# Fitting a minibinder to an NlpC/P60 domain

How can a small helical protein cover a surface where hydrocarbon side chains, charged groups and exposed backbone lie side by side? Covering nonpolar atoms is usually favorable, but polar atoms that lose their water need new partners. This site on an NlpC/P60 domain-containing protein, built from strand, loop and helix, poses that problem to a 92-residue minibinder.

The target sequence is: MTQTEFINLMIGKPWVNRADTVDAVDCYGLVKLYKQIVEGVELPQATGYKEGFAFDGIWRRETKRTWWQIGTWTNGAMVTFYDQSMKPMHIGICVGNQQVLHARGNEANGGKVEIHSISALSKAYKAVSFHEVING

The starting binder is: SKELKKLMLEVVSKVEDVLDNAPEEKISDAANDLFSDFFKEVNLKFKNEDAKEIKVIEDLEVIQLEVASGKYDKKEIKRKLKKTRKLIKKLN

Structure prediction before any mutation:
Amino acid sequence: MTQTEFINLMIGKPWVNRADTVDAVDCYGLVKLYKQIVEGVELPQATGYKEGFAFDGIWRRETKRTWWQIGTWTNGAMVTFYDQSMKPMHIGICVGNQQVLHARGNEANGGKVEIHSISALSKAYKAVSFHEVING
Amino acid sequence: SKELKKLMLEVVSKVEDVLDNAPEEKISDAANDLFSDFFKEVNLKFKNEDAKEIKVIEDLEVIQLEVASGKYDKKEIKRKLKKTRKLIKKLN
Repeated sequence: MTQTEFINLMIGKPWVNRADTVDAVDCYGLVKLYKQIVEGVELPQATGYKEGFAFDGIWRRETKRTWWQIGTWTNGAMVTFYDQSMKPMHIGICVGNQQVLHARGNEANGGKVEIHSISALSKAYKAVSFHEVING
Repeated sequence: SKELKKLMLEVVSKVEDVLDNAPEEKISDAANDLFSDFFKEVNLKFKNEDAKEIKVIEDLEVIQLEVASGKYDKKEIKRKLKKTRKLIKKLN
């Protein structure tokens, strides 16, 4: 499936905590699904993800094992957004021209898969970082 | 694009109406839904926006993220929407 076809399929899909299917995703589930469907990259199941462990712990473990940091927005890369205390709060996939495909939500209000510019998202968070899959 | 300009003016007007008329506790979710519907349509239908259109889209994205955070000043959001409307009218 192409990146454009994946975007068209996923835009508007509901945010569901710890979901990782074409019917529903959370922020990490969307990143994993993109890598599997668009790039054909099989990611190992993130330790603690289905058990509902805190996202920042899962992210820190995965970025030591599965992902490596790169310096800039790159099409297909994972982007991470940080809060004021430099806690990783949210992630997405770099797509198109300087855009991010992401599922932003919470248990109280839900959410959905959306696309936003990296410029706008960077203003909403303290900092950003980018990663690629080590074996991708 | 005249169709994109129309959609931009429509979302601005609908969000202004929410800010003026919706219960305070529902403003964030209602405005976010209107923006989300707008951005979904834009991303599905429009591929070759010019620099001025991109700037308007980015300004609207910032406003959406601000309102969705729940930590916003309603008067400042209205001011940003009014400024954005002026930019939209200069498109084409």

All structures and effects on binding here are computed estimates, and none has been tested by experiment. Each step makes one change to the incumbent, the best binder so far, and is compared with it.

## Helix 4 and the contact face of helix 3

What does K89E, a charge reversal on the binder's helix 4, do? It leaves the modelled interaction about the same, and the starting design remains the incumbent. Neither lysine nor glutamate keeps up a contact with the target, which probably explains why the sign of the charge matters so little here.

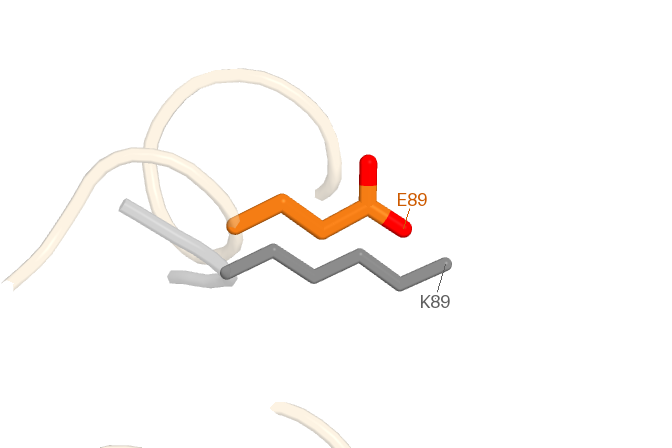
K89E is shown with no target residue near enough to draw; in the close-ups, old side chains are gray, new ones orange and target residues blue. These views use one predicted model apiece and draw its polar contacts as dashes; only those that persist from model to model count as bonds in the text.

How does the binder respond to Q64T on helix 3? The modelled interaction gets far weaker, so glutamine stays. Q64 forms hydrogen bonds with E114 and H116 on a target strand, whereas the threonine variant cannot be placed reliably. Threonine can also make hydrogen bonds, but it is probably too short to reach these partners.

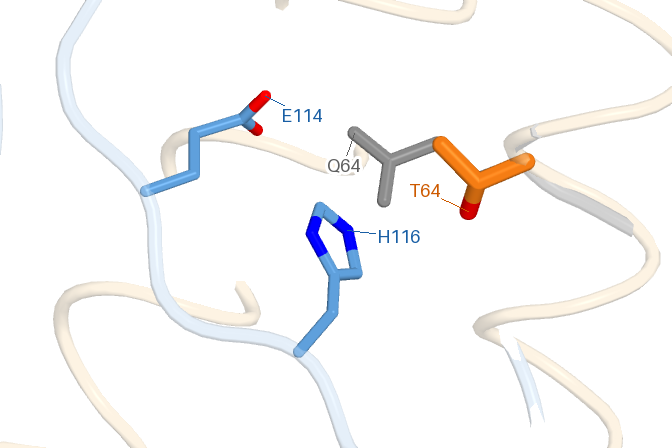
Q64T is laid onto the earlier design's pose beside target E114 and H116.

What about L65F, one residue along? This change weakens the modelled interaction and is dropped. The binder's leucine rests against A120, L121 and A124, a nonpolar patch on a target helix. With phenylalanine the binding arrangement becomes uncertain. Both residues are hydrophobic, so the likely trouble is the size and shape of the rigid ring.

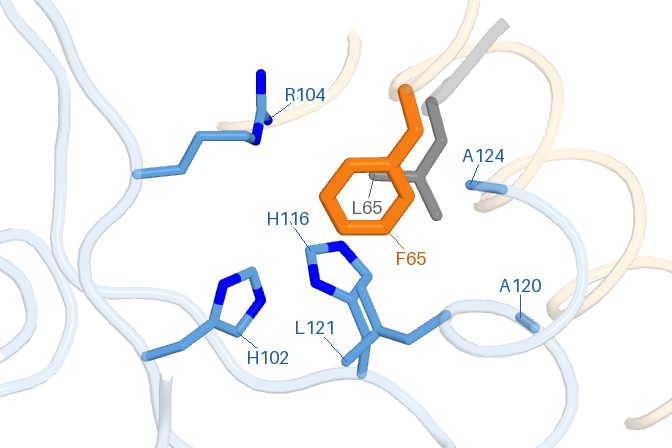
L65F appears among target H102, R104, H116, A120, L121 and A124.

## Along helices 2 and 3

Does D37E, a longer acid on helix 2, make a difference? The modelled interaction is essentially unchanged, and aspartate is retained. Binder D37 only grazes target K112 in this design, and glutamate finds no lasting contact at all. Extra reach near an opposite charge does not guarantee a salt bridge.

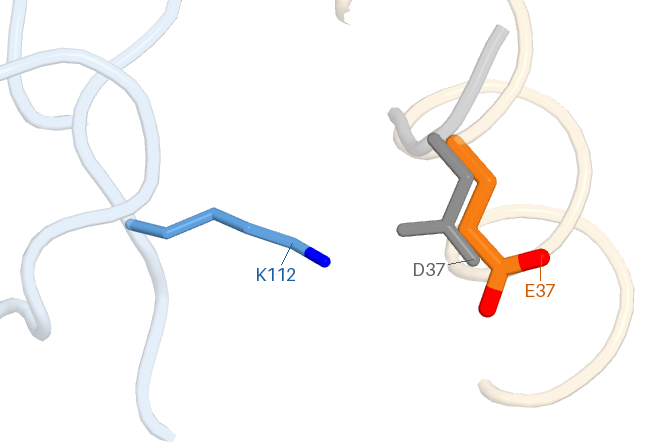
D37E is shown with target K112.

What happens when E58D shortens an acid on helix 3? The result is a much weaker modelled interaction, and the incumbent stands. Binder E58 merely brushes target S117, S119 and A120, yet the aspartate variant has no dependable placement. Such light contacts do not explain so large a loss. Aspartate's lower tendency to form helices may contribute.

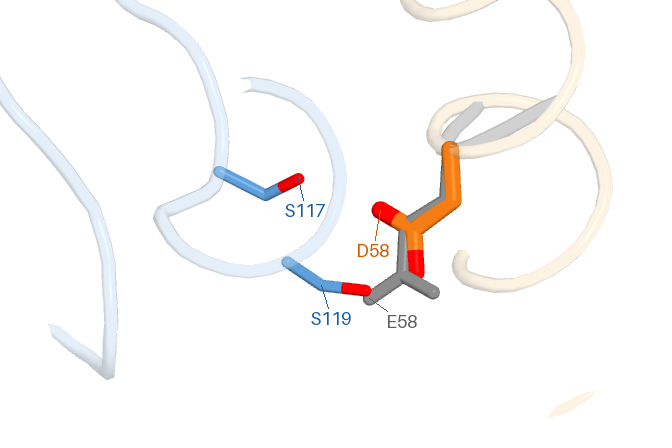
E58D is overlaid on the earlier design's pose near target S117 and S119.

How does V62E, which adds a charge to helix 3, fare? The modelled interaction holds about level, so valine stays. Binder V62 lies against target A120. Glutamate preserves that contact, reaches target K123 and forms a salt bridge with it. The attraction may be offset by the cost of taking water from the charges and restraining a flexible side chain.

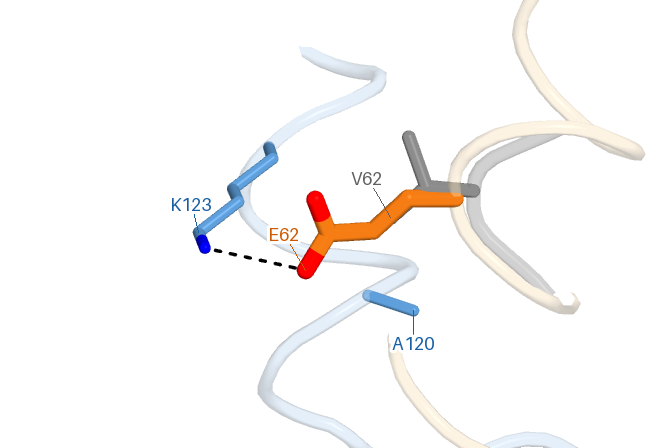
V62E is drawn with target A120 and K123.

What follows from S36N on helix 2? The modelled interaction weakens sharply, and the change is discarded. The binder's serine fits against target K112 and hydrogen-bonds to E114, while the asparagine variant yields no trustworthy complex. A small hydroxyl seems to suit this spacing, where a larger amide could crowd the strand.

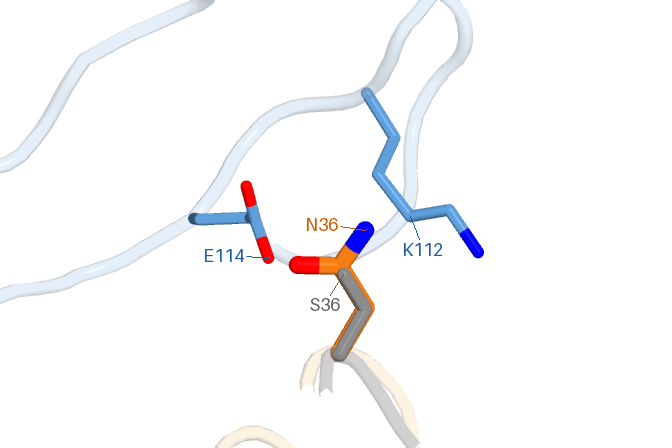
S36N is superimposed on the earlier design's pose next to target K112 and E114.

Back on helix 3, what does V62M bring? It makes the modelled interaction weaker, and valine is again retained. Valine's contact with target A120 gives way to an uncertain fit for the whole binder. Perhaps a longer side chain is awkward here, and methionine, unlike glutamate, has no salt bridge to offer in compensation.

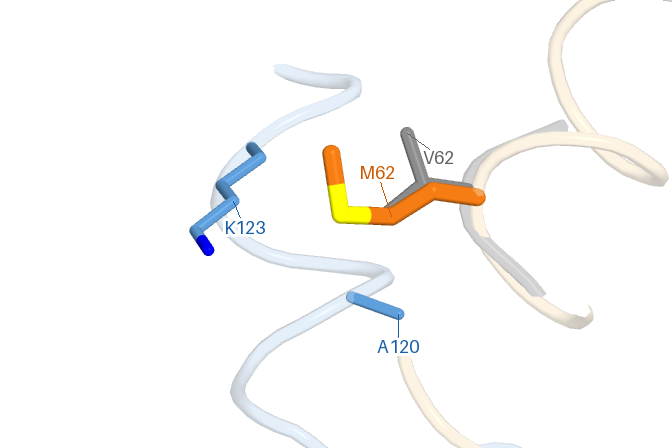
V62M appears beside target A120 and K123.

Does it matter if K40Q removes a positive charge from helix 2? There is little difference in the modelled interaction, and the change is not kept. Glutamine leans on I11 in a target loop, just as lysine does. Elsewhere, binder S36 stops packing against target K112, and binder N43 loses touch with target I115. The lysine's charge appears dispensable, but another polar side chain offers no advantage.

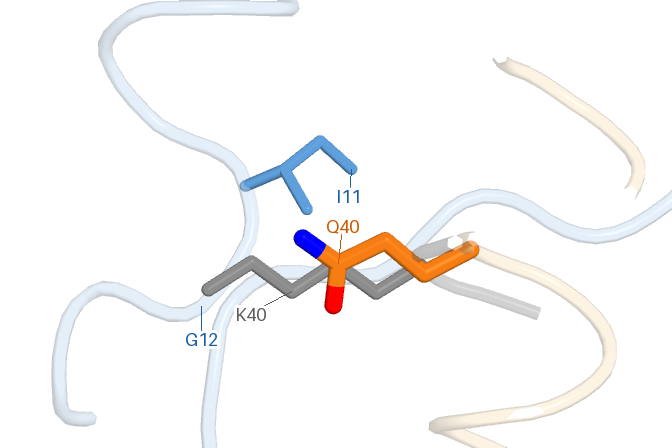
K40Q is shown with target I11 and G12.

Where does V62Y, an aromatic ring on helix 3, lead? To a far weaker modelled interaction, leaving the starting design in place. The tyrosine variant cannot be positioned with any certainty. Together with glutamate and methionine, it suggests limited room opposite target A120: compact valine fits, flexible chains carry some cost, and a bulky ring is hardest to accommodate.

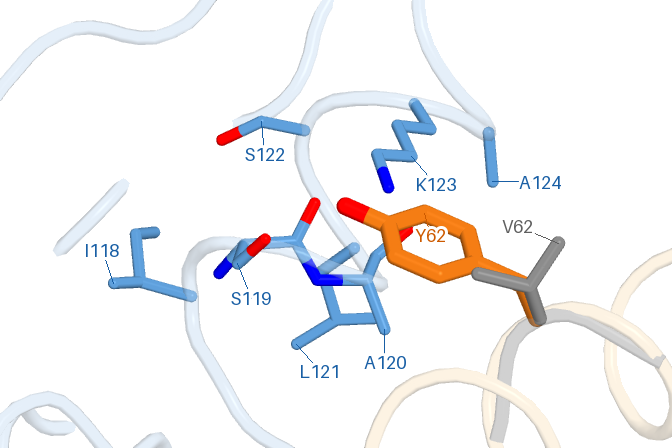
V62Y is laid onto the earlier design's pose along target residues I118 to A124.

## Helix 2 beside the target's loop and strand

What is the effect of N43V on helix 2? The modelled interaction gets far stronger, and this variant becomes the incumbent. Both side chains sit against target I115, but valine meets that hydrocarbon with hydrocarbon, probably avoiding the cost of burying a polar amide. New packing also appears between binder L44 and target I11, binder E58 and target S117, and binder L65 and target H116. Both helices may therefore be seated better.

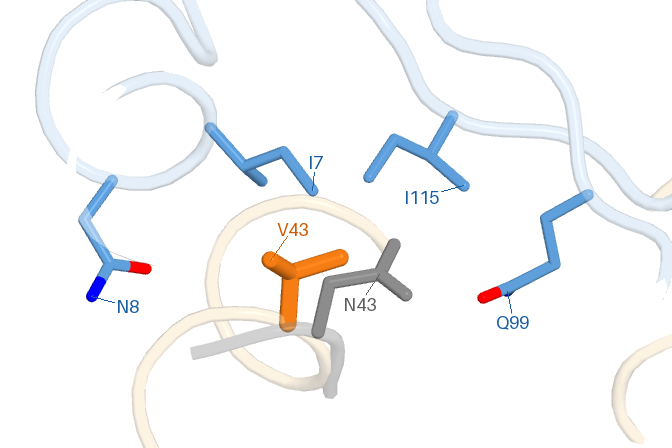
N43V is drawn among target I7, N8, Q99 and I115.

With V43 in place, how does the neighboring change L44N turn out? It greatly weakens the modelled interaction and is rejected. Leucine nestles against target N8 and I11, whereas asparagine scarcely reaches N8. The new packing by binder E58 and L65 disappears, as does a salt bridge that the incumbent makes from D37 to target K112. This looks like the previous step in reverse, with an amide replacing hydrocarbon beside a target isoleucine.

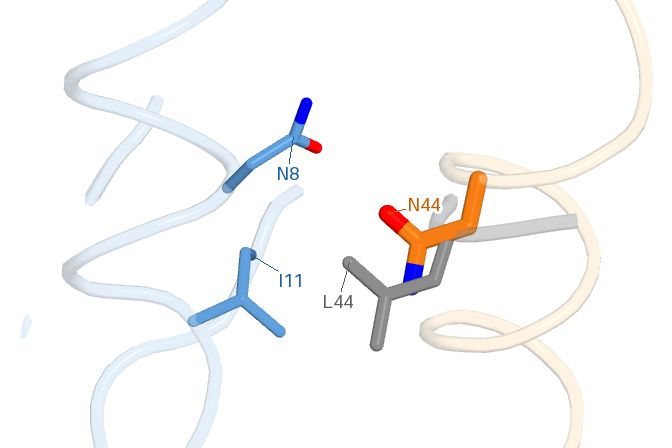
L44N appears with target N8 and I11.

What comes of K40I, one helical turn away? A stronger modelled interaction, so the incumbent now carries I40 as well as V43. Lysine touches target I11, and isoleucine covers both I11 and G12. Binder V43 also gains contact with I11, although binder L44 leaves target N8. Since glutamine removes the same charge without benefit, the gain probably comes from fitting a branched, nonpolar side chain against the loop.

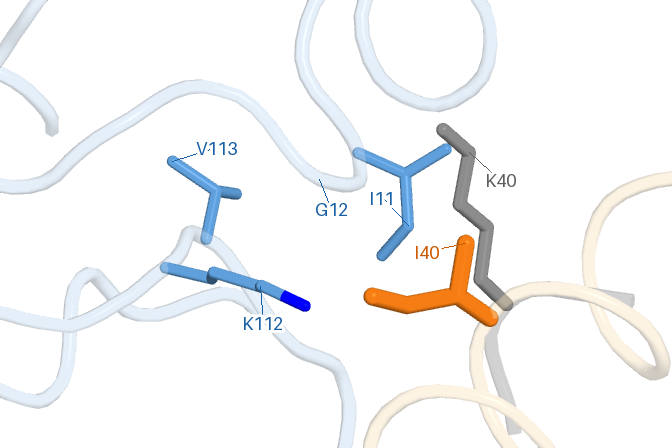
K40I is shown near target I11, G12, K112 and V113.

How does L44Y compare with that incumbent? The modelled interaction is weaker, and leucine stays. Tyrosine still touches target I11 and adds a hydrogen bond to the backbone of target N8. However, binder I40 loses its packing on I11 and G12, and binder V43 also parts from I11. The ring seems to make its own contacts at its neighbors' expense.

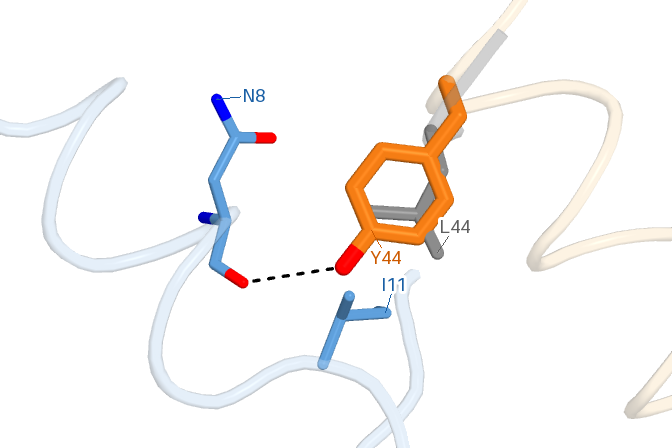
L44Y is drawn beside target N8 and I11.

What if I40F exchanges the branched side chain for a ring? The modelled interaction becomes much weaker, so isoleucine is retained. Phenylalanine keeps the contacts with target I11 and G12 and extends to K112 and E114. Binder L44 gains packing on target N8, as does binder E61 on target S117. Against this, binder V43 and L44 both lose I11, and the salt bridge from binder D37 to K112 breaks. As at position 44, aromatic bulk apparently disrupts the shared fit around I11.

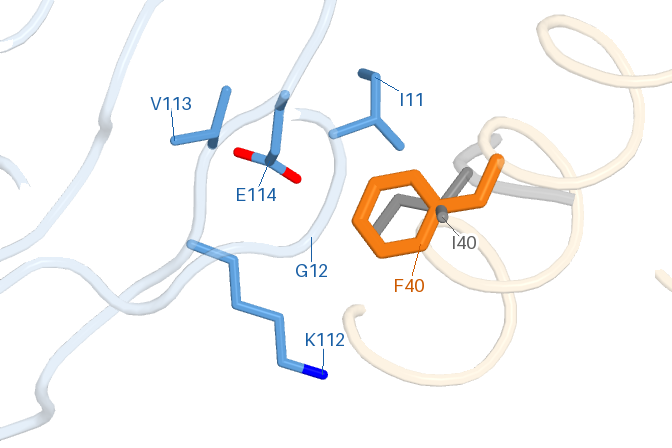
I40F appears among target I11, G12, K112, V113 and E114.

And F39N, which trades a ring for an amide on helix 2? It strengthens the modelled interaction and joins I40 and V43 in the incumbent. Phenylalanine has no consistent contact with the target, but asparagine lies against target E114 and hydrogen-bonds to the backbone of I115. Binder D29 also gains packing on target N109, while binder L65 loses it on target H116. A short amide plausibly suits this spot because it can partner exposed strand backbone.

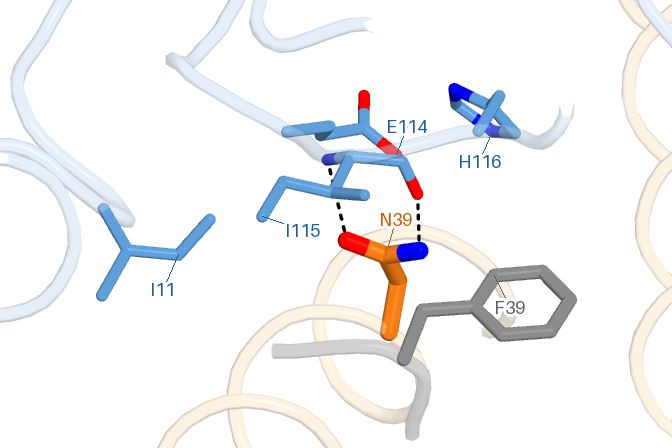
F39N is shown with target I11, E114, I115 and H116.

## The polar rim

What does E58Q do on helix 3? The modelled interaction stays much as it is, and glutamate remains. Either side chain rests against target S117. Glutamine keeps the length and drops the charge, whereas aspartate, tried on the starting design, does the opposite. The comparison suggests that length or helix preference matters more here than charge.

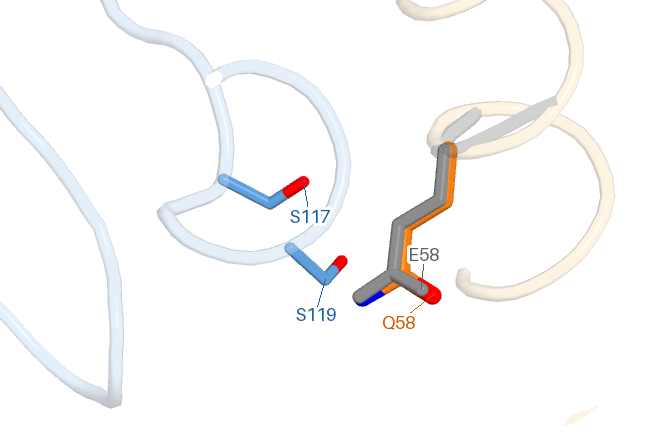
E58Q is drawn near target S117 and S119.

How does D29E on helix 2 play out? It brings no appreciable shift in the modelled interaction and is not carried forward. Aspartate packs against and hydrogen-bonds to target N109, which glutamate only skims. Meanwhile, binder N39 exchanges its hydrogen bond to the backbone of target I115 for one to target H116. These shifts may balance, or the N109 contact may contribute little.

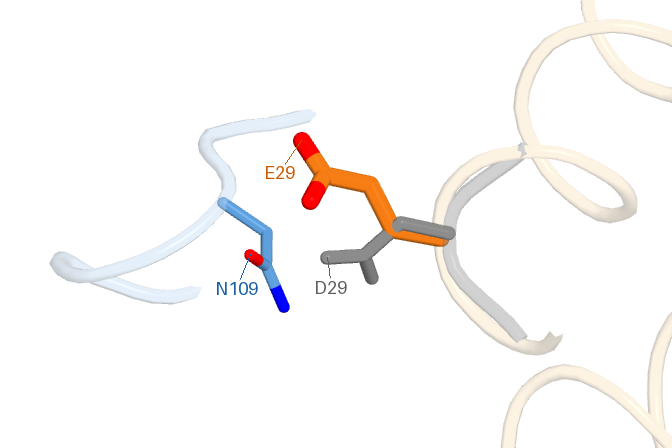
D29E appears beside target N109.

## The whole interface

The best design of the series combines N43V, K40I and F39N, all on helix 2. Its modelled interaction is far stronger than the starting binder's, and its interface is predicted with confidence.

Its sequence is: SKELKKLMLEVVSKVEDVLDNAPEEKISDAANDLFSDFNIEVVLKFKNEDAKEIKVIEDLEVIQLEVASGKYDKKEIKRKLKKTRKLIKKLN

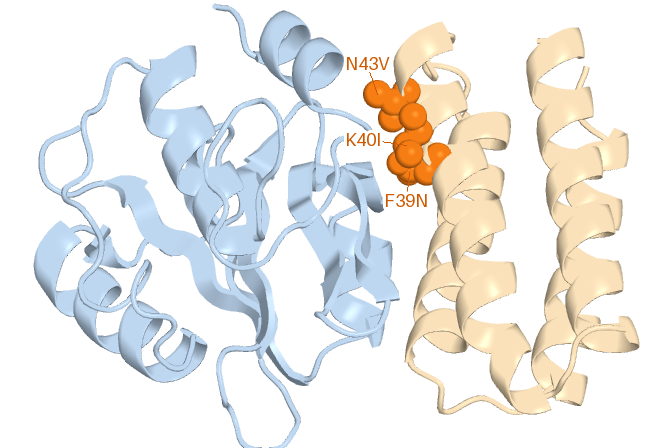
The final complex shows the target in pale blue and the binder in pale orange, with the side chains changed by F39N, K40I and N43V as orange spheres.

What does this target want from a binder? Around target I11, G12 and I115, the predictions favor branched, nonpolar side chains of moderate size, supplied by binder I40, V43 and L44. On the target helix bearing A120, L121 and A124, they favor similar chemistry from binder V62 and L65, although glutamate is tolerated at 62.

Along the target strand, they favor polar groups with suitable reach. Binder S36 offers a small hydroxyl to target E114, binder N39 an amide to the backbone of target I115, and binder Q64 a longer amide to target E114 and H116. Binder E61 hydrogen-bonds to target S117, though no step tests its importance. At the rim, either acid serves at binder positions 29 and 37, and glutamate or glutamine at 58.

The predictions argue against aromatic rings at binder positions 40, 44, 62 and 65, methionine at 62, asparagine at 36, 43 or 44, and shorter side chains at 58 or 64. Overall, they favor side chains that match the polarity of the atoms they cover while leaving their neighbors' contacts room to form.